Interface edits in a minibinder against a bacterial histidine kinase domain protein

The starting design was a 94-residue minibinder, modeled with its first two helices lying against a helical face of its target, a bacterial signal transduction histidine kinase dimerisation/phosphoacceptor domain-containing protein.

Target sequence: MATPQTPVTLTPEQVAELNEKLATTRHDINNNLSLIVAAVELLRRKPELAPRMIESISQQPDKIIAQMRAFSAEFEQTLGITKE

Starting design: SEEYVDIELTLRLDGRVAIVPVPGVDKSQADFIQQLFKEISEIPPESEKEARSLLKIAATALGIAIISQPNRKDTFEEAYKEAMDILKKGLGLN

Co-folded model of the target and the binder:
């Protein structure tokens, strides 16, 4: 990820929008993690469920990665960082 | 997010049934939340302690569904408490 070559100035509105996007991203990631925890708690009680739950549990890290990438893209676009 | 779905969650626990409509759940999590409710409902609890534990897992999943709704500003603790109240009411408990 490249850094800007000159100082970046953001409007108060741009800062507010970016901060809201960050808060939403953190919230969504915490939700994904909490669902993994809930599923693991269920598997601790009934390990025989694992074949029916492994795919769903395994998809959660991929969703977290996608959410992080989406925020990084918003951050870079807002700061005028060009990706080459 | 632009990806929300309305879902209906069914919890079967200890011979009781709660049906909980939840509008505006994050589409990326809706299937997993429903799967958790389905799997919980297929476990016959062997004790009152196990039934309470399964109820807490369901309340966690419903709390996630609630807090993922558009424009919710709740803490997870607040959403969990709301979820537990909804499930207990739907099951006819307390």
């Amino acid at each position: 990820m490249a850094t800007p070559q000159t100082p970046v100035t953001l409007t108060p509105e741009q800062v507010a929008e970016l901060n809201e996007k960050l808060a939403t991203t953190r919230h969504d990631i915490n939700n994904n993690l909490s669902l993994i925890v809930a599923a693991v708690e269920l598997l601790r009680r009934k390990p025989e469920l694992a074949p029916r739950m492994i795919e769903s549990i395994s998809q959660q890290p991929d969703k977290i990665i996608a959410q992080m990438r989406a925020f990084s893209a918003e951050f870079e676009q807002t700061l005028g960082i060009t990706k080459e | 997010s632009e990806e929300y779905v309305d879902i209906e969650l069914t919890l079967r626990l200890d011979g009781r049934v709660a049906i909980v409509p939840v509008p505006g759940v994050d589409k990326s999590q809706a299937d997993f939340i429903q799967q958790l409710f389905k799997e919980i409902s297929e476990i016959p609890p062997e004790s009152e302690k196990e039934a309470r534990s399964l109820l807490k897992i369901a309340a966690t999943a419903l709390g996630i569904a609630i807090i993922s709704q558009p424009n919710r500003k709740d803490t997870f603790e607040e959403a969990y408490k709301e979820a537990m109240d909804i499930l207990k009411k739907g099951l006819g408990l307390n």

In binder helix 1, F32 lay among target L35, A39, S56, I57 and Q60, while binder E39 and E42 formed salt bridges with target R52. In binder helix 2, I57 rested against target A38, E41 and L42, and binder I64 against target N31, S34 and L35. All structures and outcomes were computed rather than measured. Each mutant was made by editing the running best binder, initially the starting design, and was compared with it.

The first mutant, F32→L + E39→K, was predicted to hurt binding. It could not be placed reliably on the target, so its contacts were unknown. Leucine offers less surface than the original aromatic ring, and lysine put a positive charge where glutamate had paired with target R52. Either edit could have been responsible, and neither was kept.

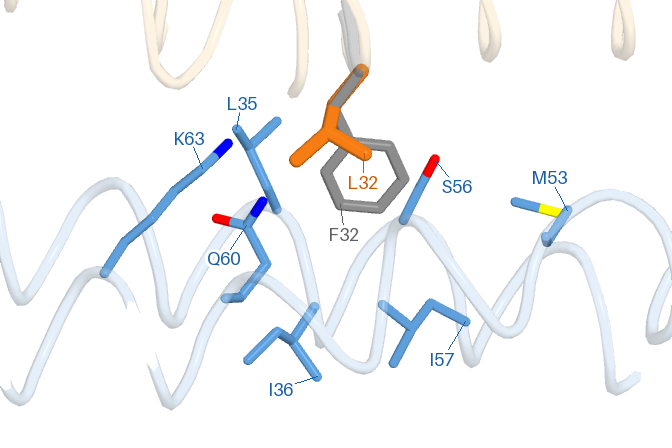
F32→L laid onto the earlier design's pose near target L35, S56, I57 and Q60, with the old side chain gray, the new one orange and target residues blue. These views use one predicted model apiece and draw its polar contacts as dashes; only those that persist from model to model count as bonds in the text.

The I67→S mutant was predicted to associate more readily than the running best. In helix 2, isoleucine had only grazed target N31, whereas serine hydrogen bonded to it and made a backbone hydrogen bond with target H27. A small polar side chain probably suited this polar patch. Binder T60 also met target A38, while binder I33 lost touch with target L35. This mutant became the running best.

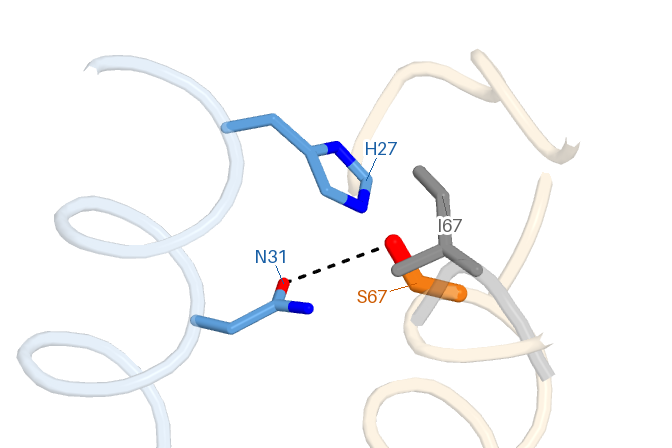
I67→S beside target H27 and N31.

Modeled next was E50→S, which appeared to impair binding severely. The helix 2 glutamate had made no lasting target contact, and the mutant had no reliable bound arrangement, so the contacts did not explain the loss. E50 was retained.

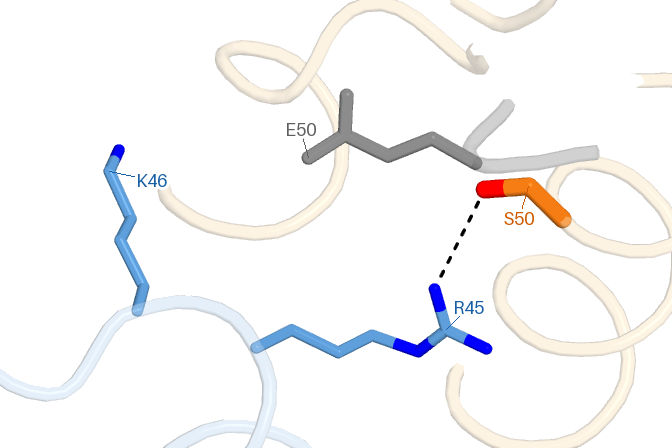
E50→S with target R45 and K46.

For E2→S + I43→F, the prediction was essentially no change in binding. Serine removed a negative charge from a binder loop near target D28 without forming a contact of its own. In another loop, phenylalanine kept isoleucine's contact with target K46 and extended to E48 and L49, and binder I33 regained target L35. These apparently favorable changes brought no net benefit, and the pair was set aside.

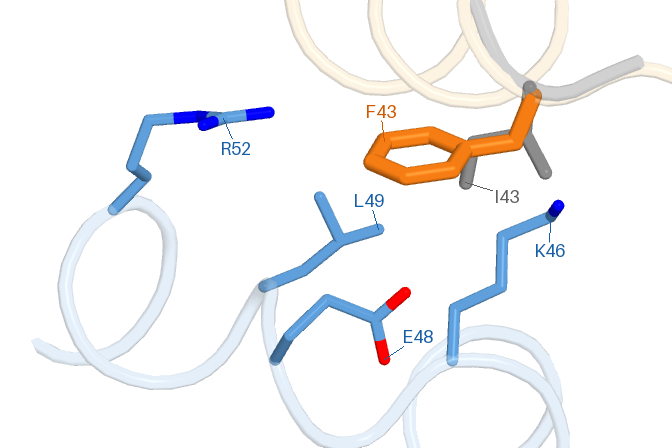
I43→F with target K46, E48, L49 and R52.

The E2→K + S53→D mutant was expected to associate more readily than the running best. Lysine turned the like-charge approach to target D28 into a salt bridge. In helix 2, aspartate replaced serine's hydrogen bond to target R45 with a salt bridge and close packing. Both edits complemented target charges, although their contributions could not be separated. Both were carried forward with I67→S.

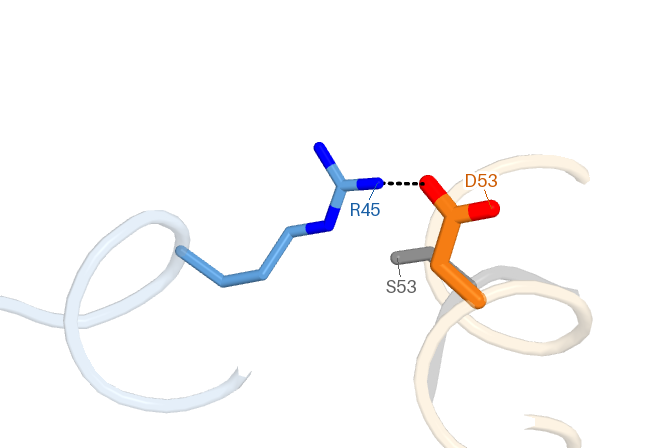
S53→D beside target R45.

When Q35→D was modeled, it appeared to impair binding. The helix 1 glutamine had hydrogen bonded to target S56 and the backbone of target R52, whereas aspartate held no stable contact. A charged group left without a partner at the interface may have been costly. The edit was dropped.

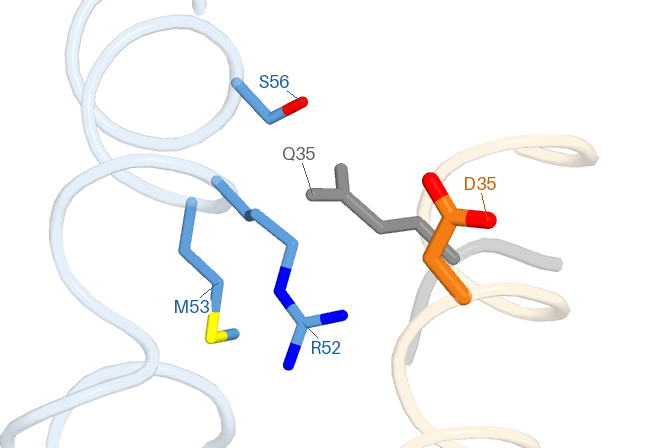
Q35→D with target R52, M53 and S56.

The edit I33→K was predicted to hurt binding greatly. Lysine lay against target L35, as this helix 1 isoleucine had in the running best, but binder S28 lost its backbone hydrogen bond to target K63. Placing a charge against a hydrophobic leucine plausibly carried a desolvation penalty. I33 was retained.

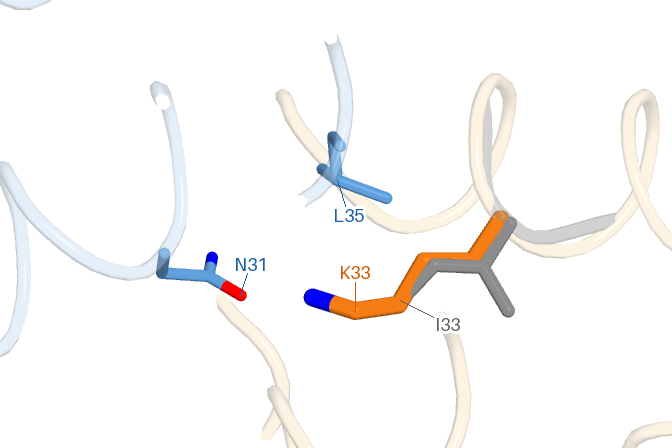
I33→K with target N31 and L35.

The I64→L mutant was computed to associate less readily than the running best. Leucine touched the same target residues, N31, S34 and L35, but binder I57 lost contact with target A38. Leucine branches farther from the backbone than isoleucine, and that shape may have altered the seating of helix 2. The edit was not kept.

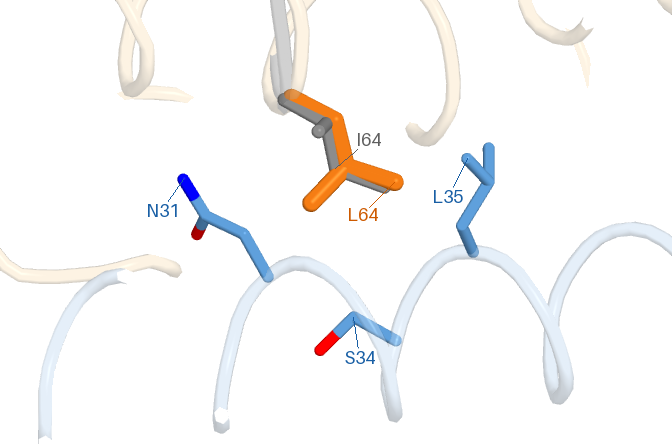
I64→L with target N31, S34 and L35.

Modeled at the same position, I64→N appeared to leave binding largely unaffected. Asparagine still lay against target N31 and L35, and it hydrogen bonded to target S34 and the N31 backbone. Binder T60 also reached target S34. The new bonds may have roughly repaid the loss of hydrophobic surface. The running best stood.

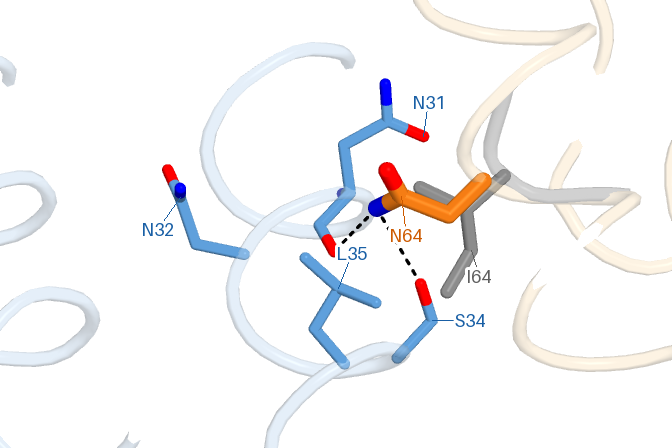
I64→N with target N31, N32, S34 and L35.

For S28→Y + I57→L, the prediction was weaker binding. Tyrosine leaned on target K63 in place of serine's backbone hydrogen bond. Leucine preserved the contacts with target A38, E41 and L42, but binder T60 parted from target A38. The lost bond, the altered packing or both could have mattered, and neither edit was kept.

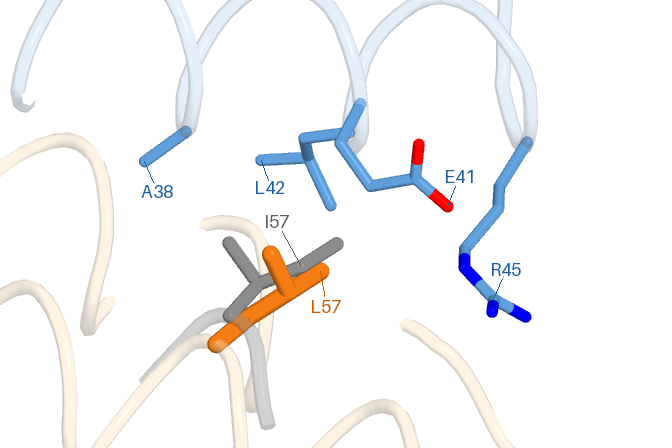
I57→L with target A38, E41, L42 and R45.

The I57→W mutant was predicted to associate less readily than the running best. Tryptophan kept target E41 and L42 but traded A38 for R45. Binder D53 no longer packed against that arginine, and binder K38 approached the like-charged target R52. The indole may have been too bulky for the space beside target A38, and isoleucine stayed.

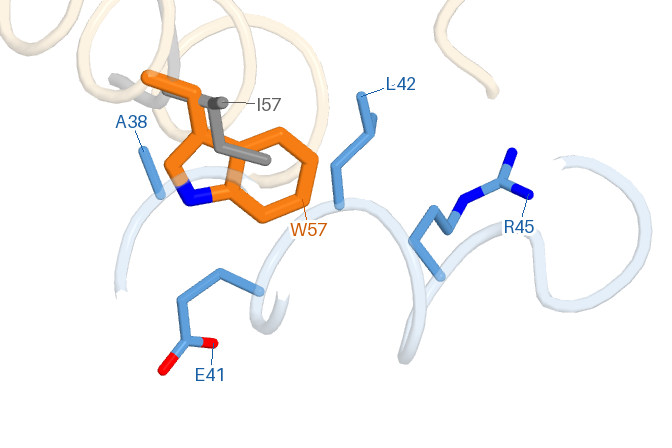
I57→W with target A38, E41, L42 and R45.

In the model, Q35→R appeared to impair binding. Glutamine's hydrogen bonds to target R52 and S56 gave way to a glancing contact with R52, itself positively charged. Together with the aspartate result, this suggested that the site accepted neither charge well. The edit was dropped.

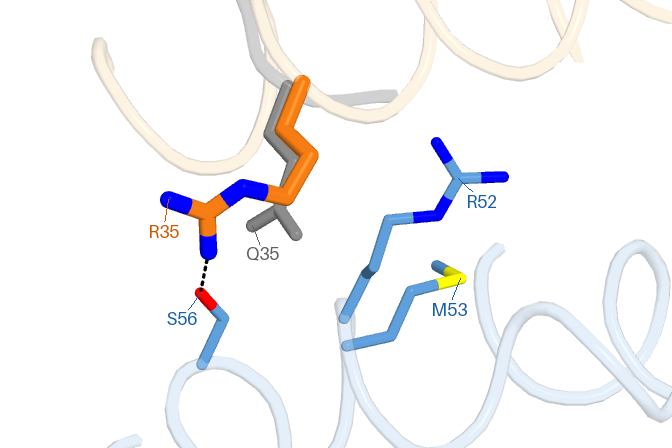
Q35→R with target R52, M53 and S56.

The edit R72→E made little difference to predicted binding. This loop arginine had only brushed target H27, and glutamate made no persistent contact, consistent with a peripheral position. The running best was unchanged.

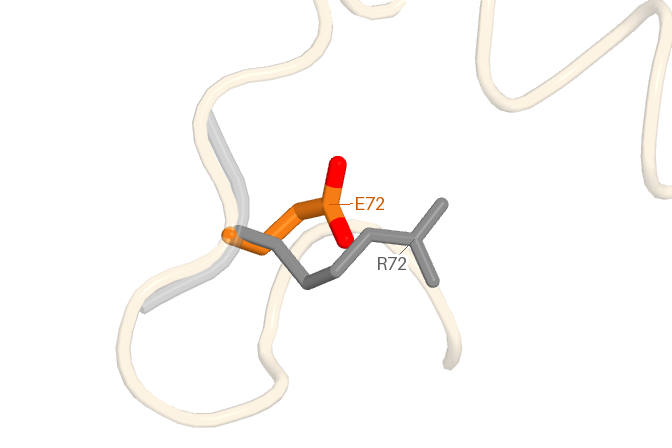
R72→E, with no target residue near enough to be drawn.

The I64→V mutant was computed to associate more readily than the running best. Valine kept target N31 and L35 but gave up S34, which binder T60 now contacted. Valine retains isoleucine's branching and hydrophobicity with one carbon fewer, which may have let helix 2 settle more comfortably. The edit joined I67→S, E2→K and S53→D in the running best.

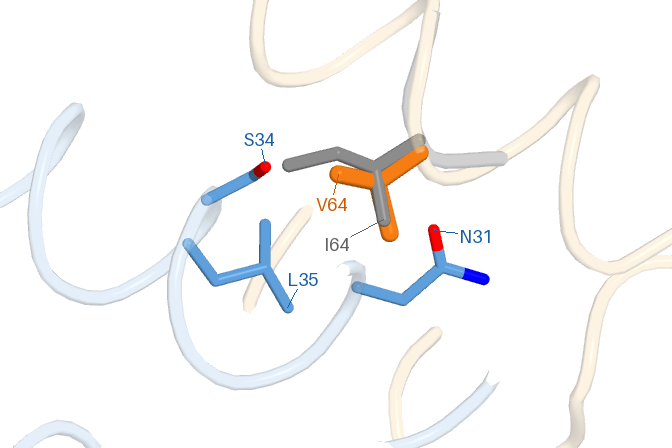
I64→V with target N31, S34 and L35.

Modeled together, Q29→D + F32→W appeared to impair binding. Aspartate stayed against target L35 and exchanged glutamine's hydrogen bond to target Q60 for a salt bridge with K63. Tryptophan touched the same residues as phenylalanine, and binder V64 gained target S34, but binder Q35 lost its hydrogen bonds. The larger ring may have shifted helix 1, although neither edit was tested alone. Both were discarded.

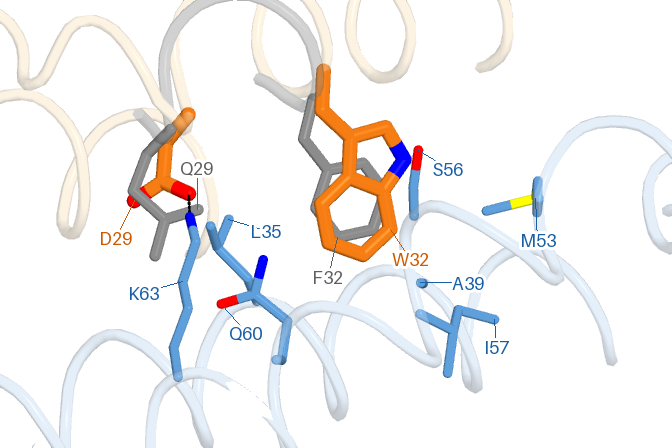
Q29→D + F32→W with target L35, A39, S56, I57, Q60 and K63.

The pair I33→L + I43→Y was predicted to hurt binding greatly. Leucine scarcely reached target L35, against which isoleucine had packed. Tyrosine kept target K46 but left L42 for E48 and L49, and binder S67 lost a hydrogen bond to target H27. Poorer cover of target L35 and L42 was a plausible cause, but the loss could not be assigned to one edit. Neither was kept.

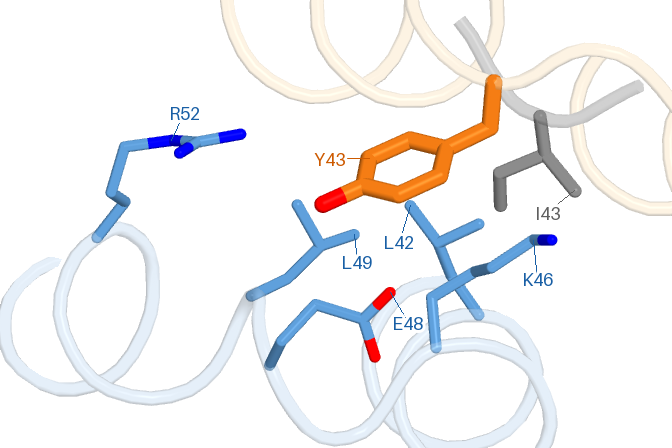
I43→Y with target L42, K46, E48, L49 and R52.

The Q35→S mutant was expected to associate about as readily as the running best. Serine lost the hydrogen bonds to target R52 and S56, while elsewhere binder K73 formed a salt bridge with target E20. Glutamine's bonds thus seemed dispensable or replaceable, and charge may better explain the aspartate and arginine results. Q35 was retained.

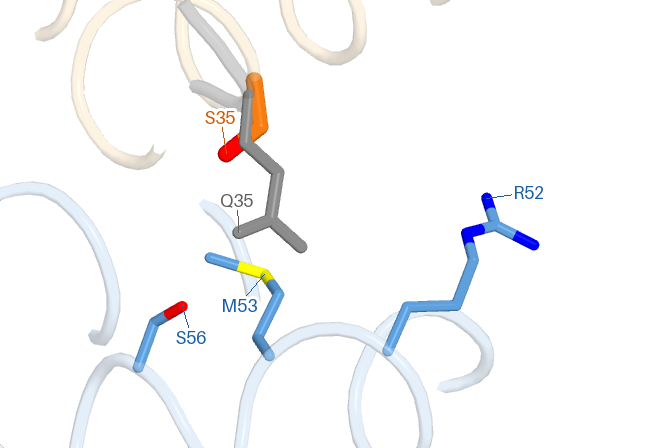
Q35→S with target R52, M53 and S56.

When F32→N + I57→S was modeled, it appeared to impair binding severely. No dependable bound arrangement emerged. Phenylalanine had covered the patch around target L35 and A39, and isoleucine the patch around target A38 and L42, so the smaller polar residues probably deprived both helices of a hydrophobic anchor at once. The pair was discarded.

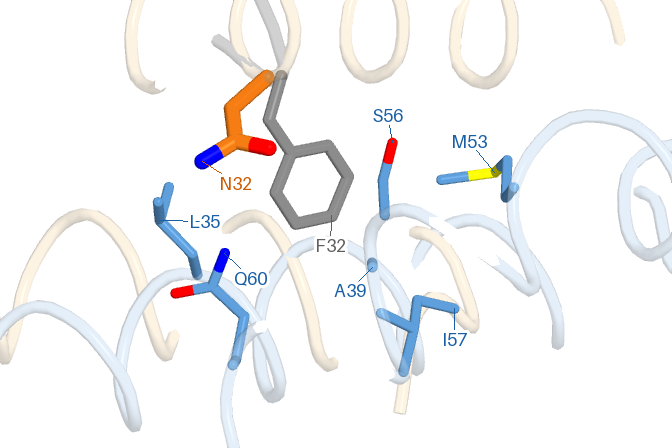
F32→N laid onto the earlier design's pose near target L35, A39, S56, I57 and Q60.

For F32→H, the prediction was weaker binding. Histidine retained target L35 and S56 but lost A39, I57 and Q60. New contacts from binder L36 to target A38 and from binder K73 to target E20 did not compensate. The smaller, more polar ring apparently filled the site less well, and F32 stayed.

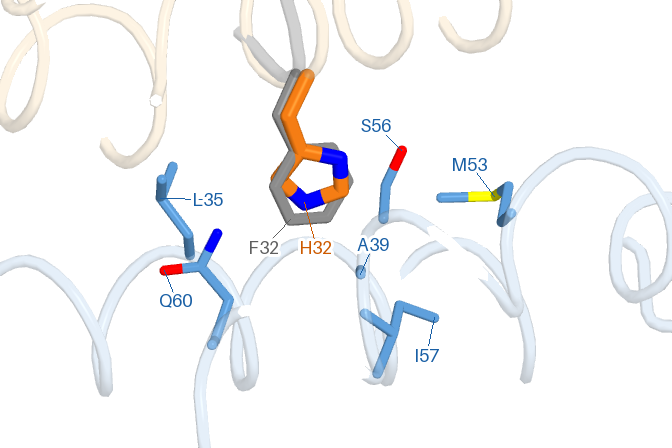
F32→H with target L35, A39, S56, I57 and Q60.

The best design overall carried E2→K + S53→D + I64→V + I67→S. It was predicted to bind far better than the starting design, and its interface was modeled with confidence.

Final design: SKEYVDIELTLRLDGRVAIVPVPGVDKSQADFIQQLFKEISEIPPESEKEARDLLKIAATALGVAISSQPNRKDTFEEAYKEAMDILKKGLGLN

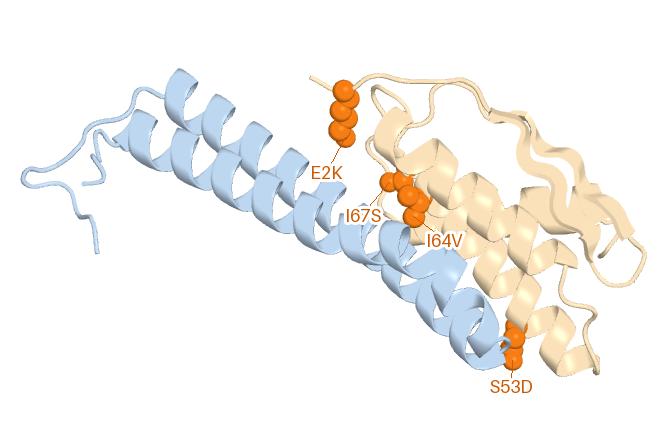
The final complex, with the target pale blue, the binder pale orange and side chains that differ from the start as orange spheres.

Against this target, the predictions favored a hydrophobic center flanked by matched polar contacts. Binder F32, I33, I57 and V64 covered the stretch of target L35, A38, A39 and L42, alongside binder L36, I40, I43 and T60. Among the binder side chains tried, the preferred ones were phenylalanine at 32, isoleucine at 33 and 57, and the compact valine at 64. Around them, the predictions favored a small hydrogen-bonding residue at 67 facing target H27 and N31, an uncharged polar residue at 35, and the jointly tested lysine at 2 and aspartate at 53 opposite target D28 and R45. They disfavored lysine at 33, either charge at 35, a smaller polar ring at 32, extra bulk at 57, leucine at 64, and serine in place of binder E50, even though that glutamate made no lasting contact with the target.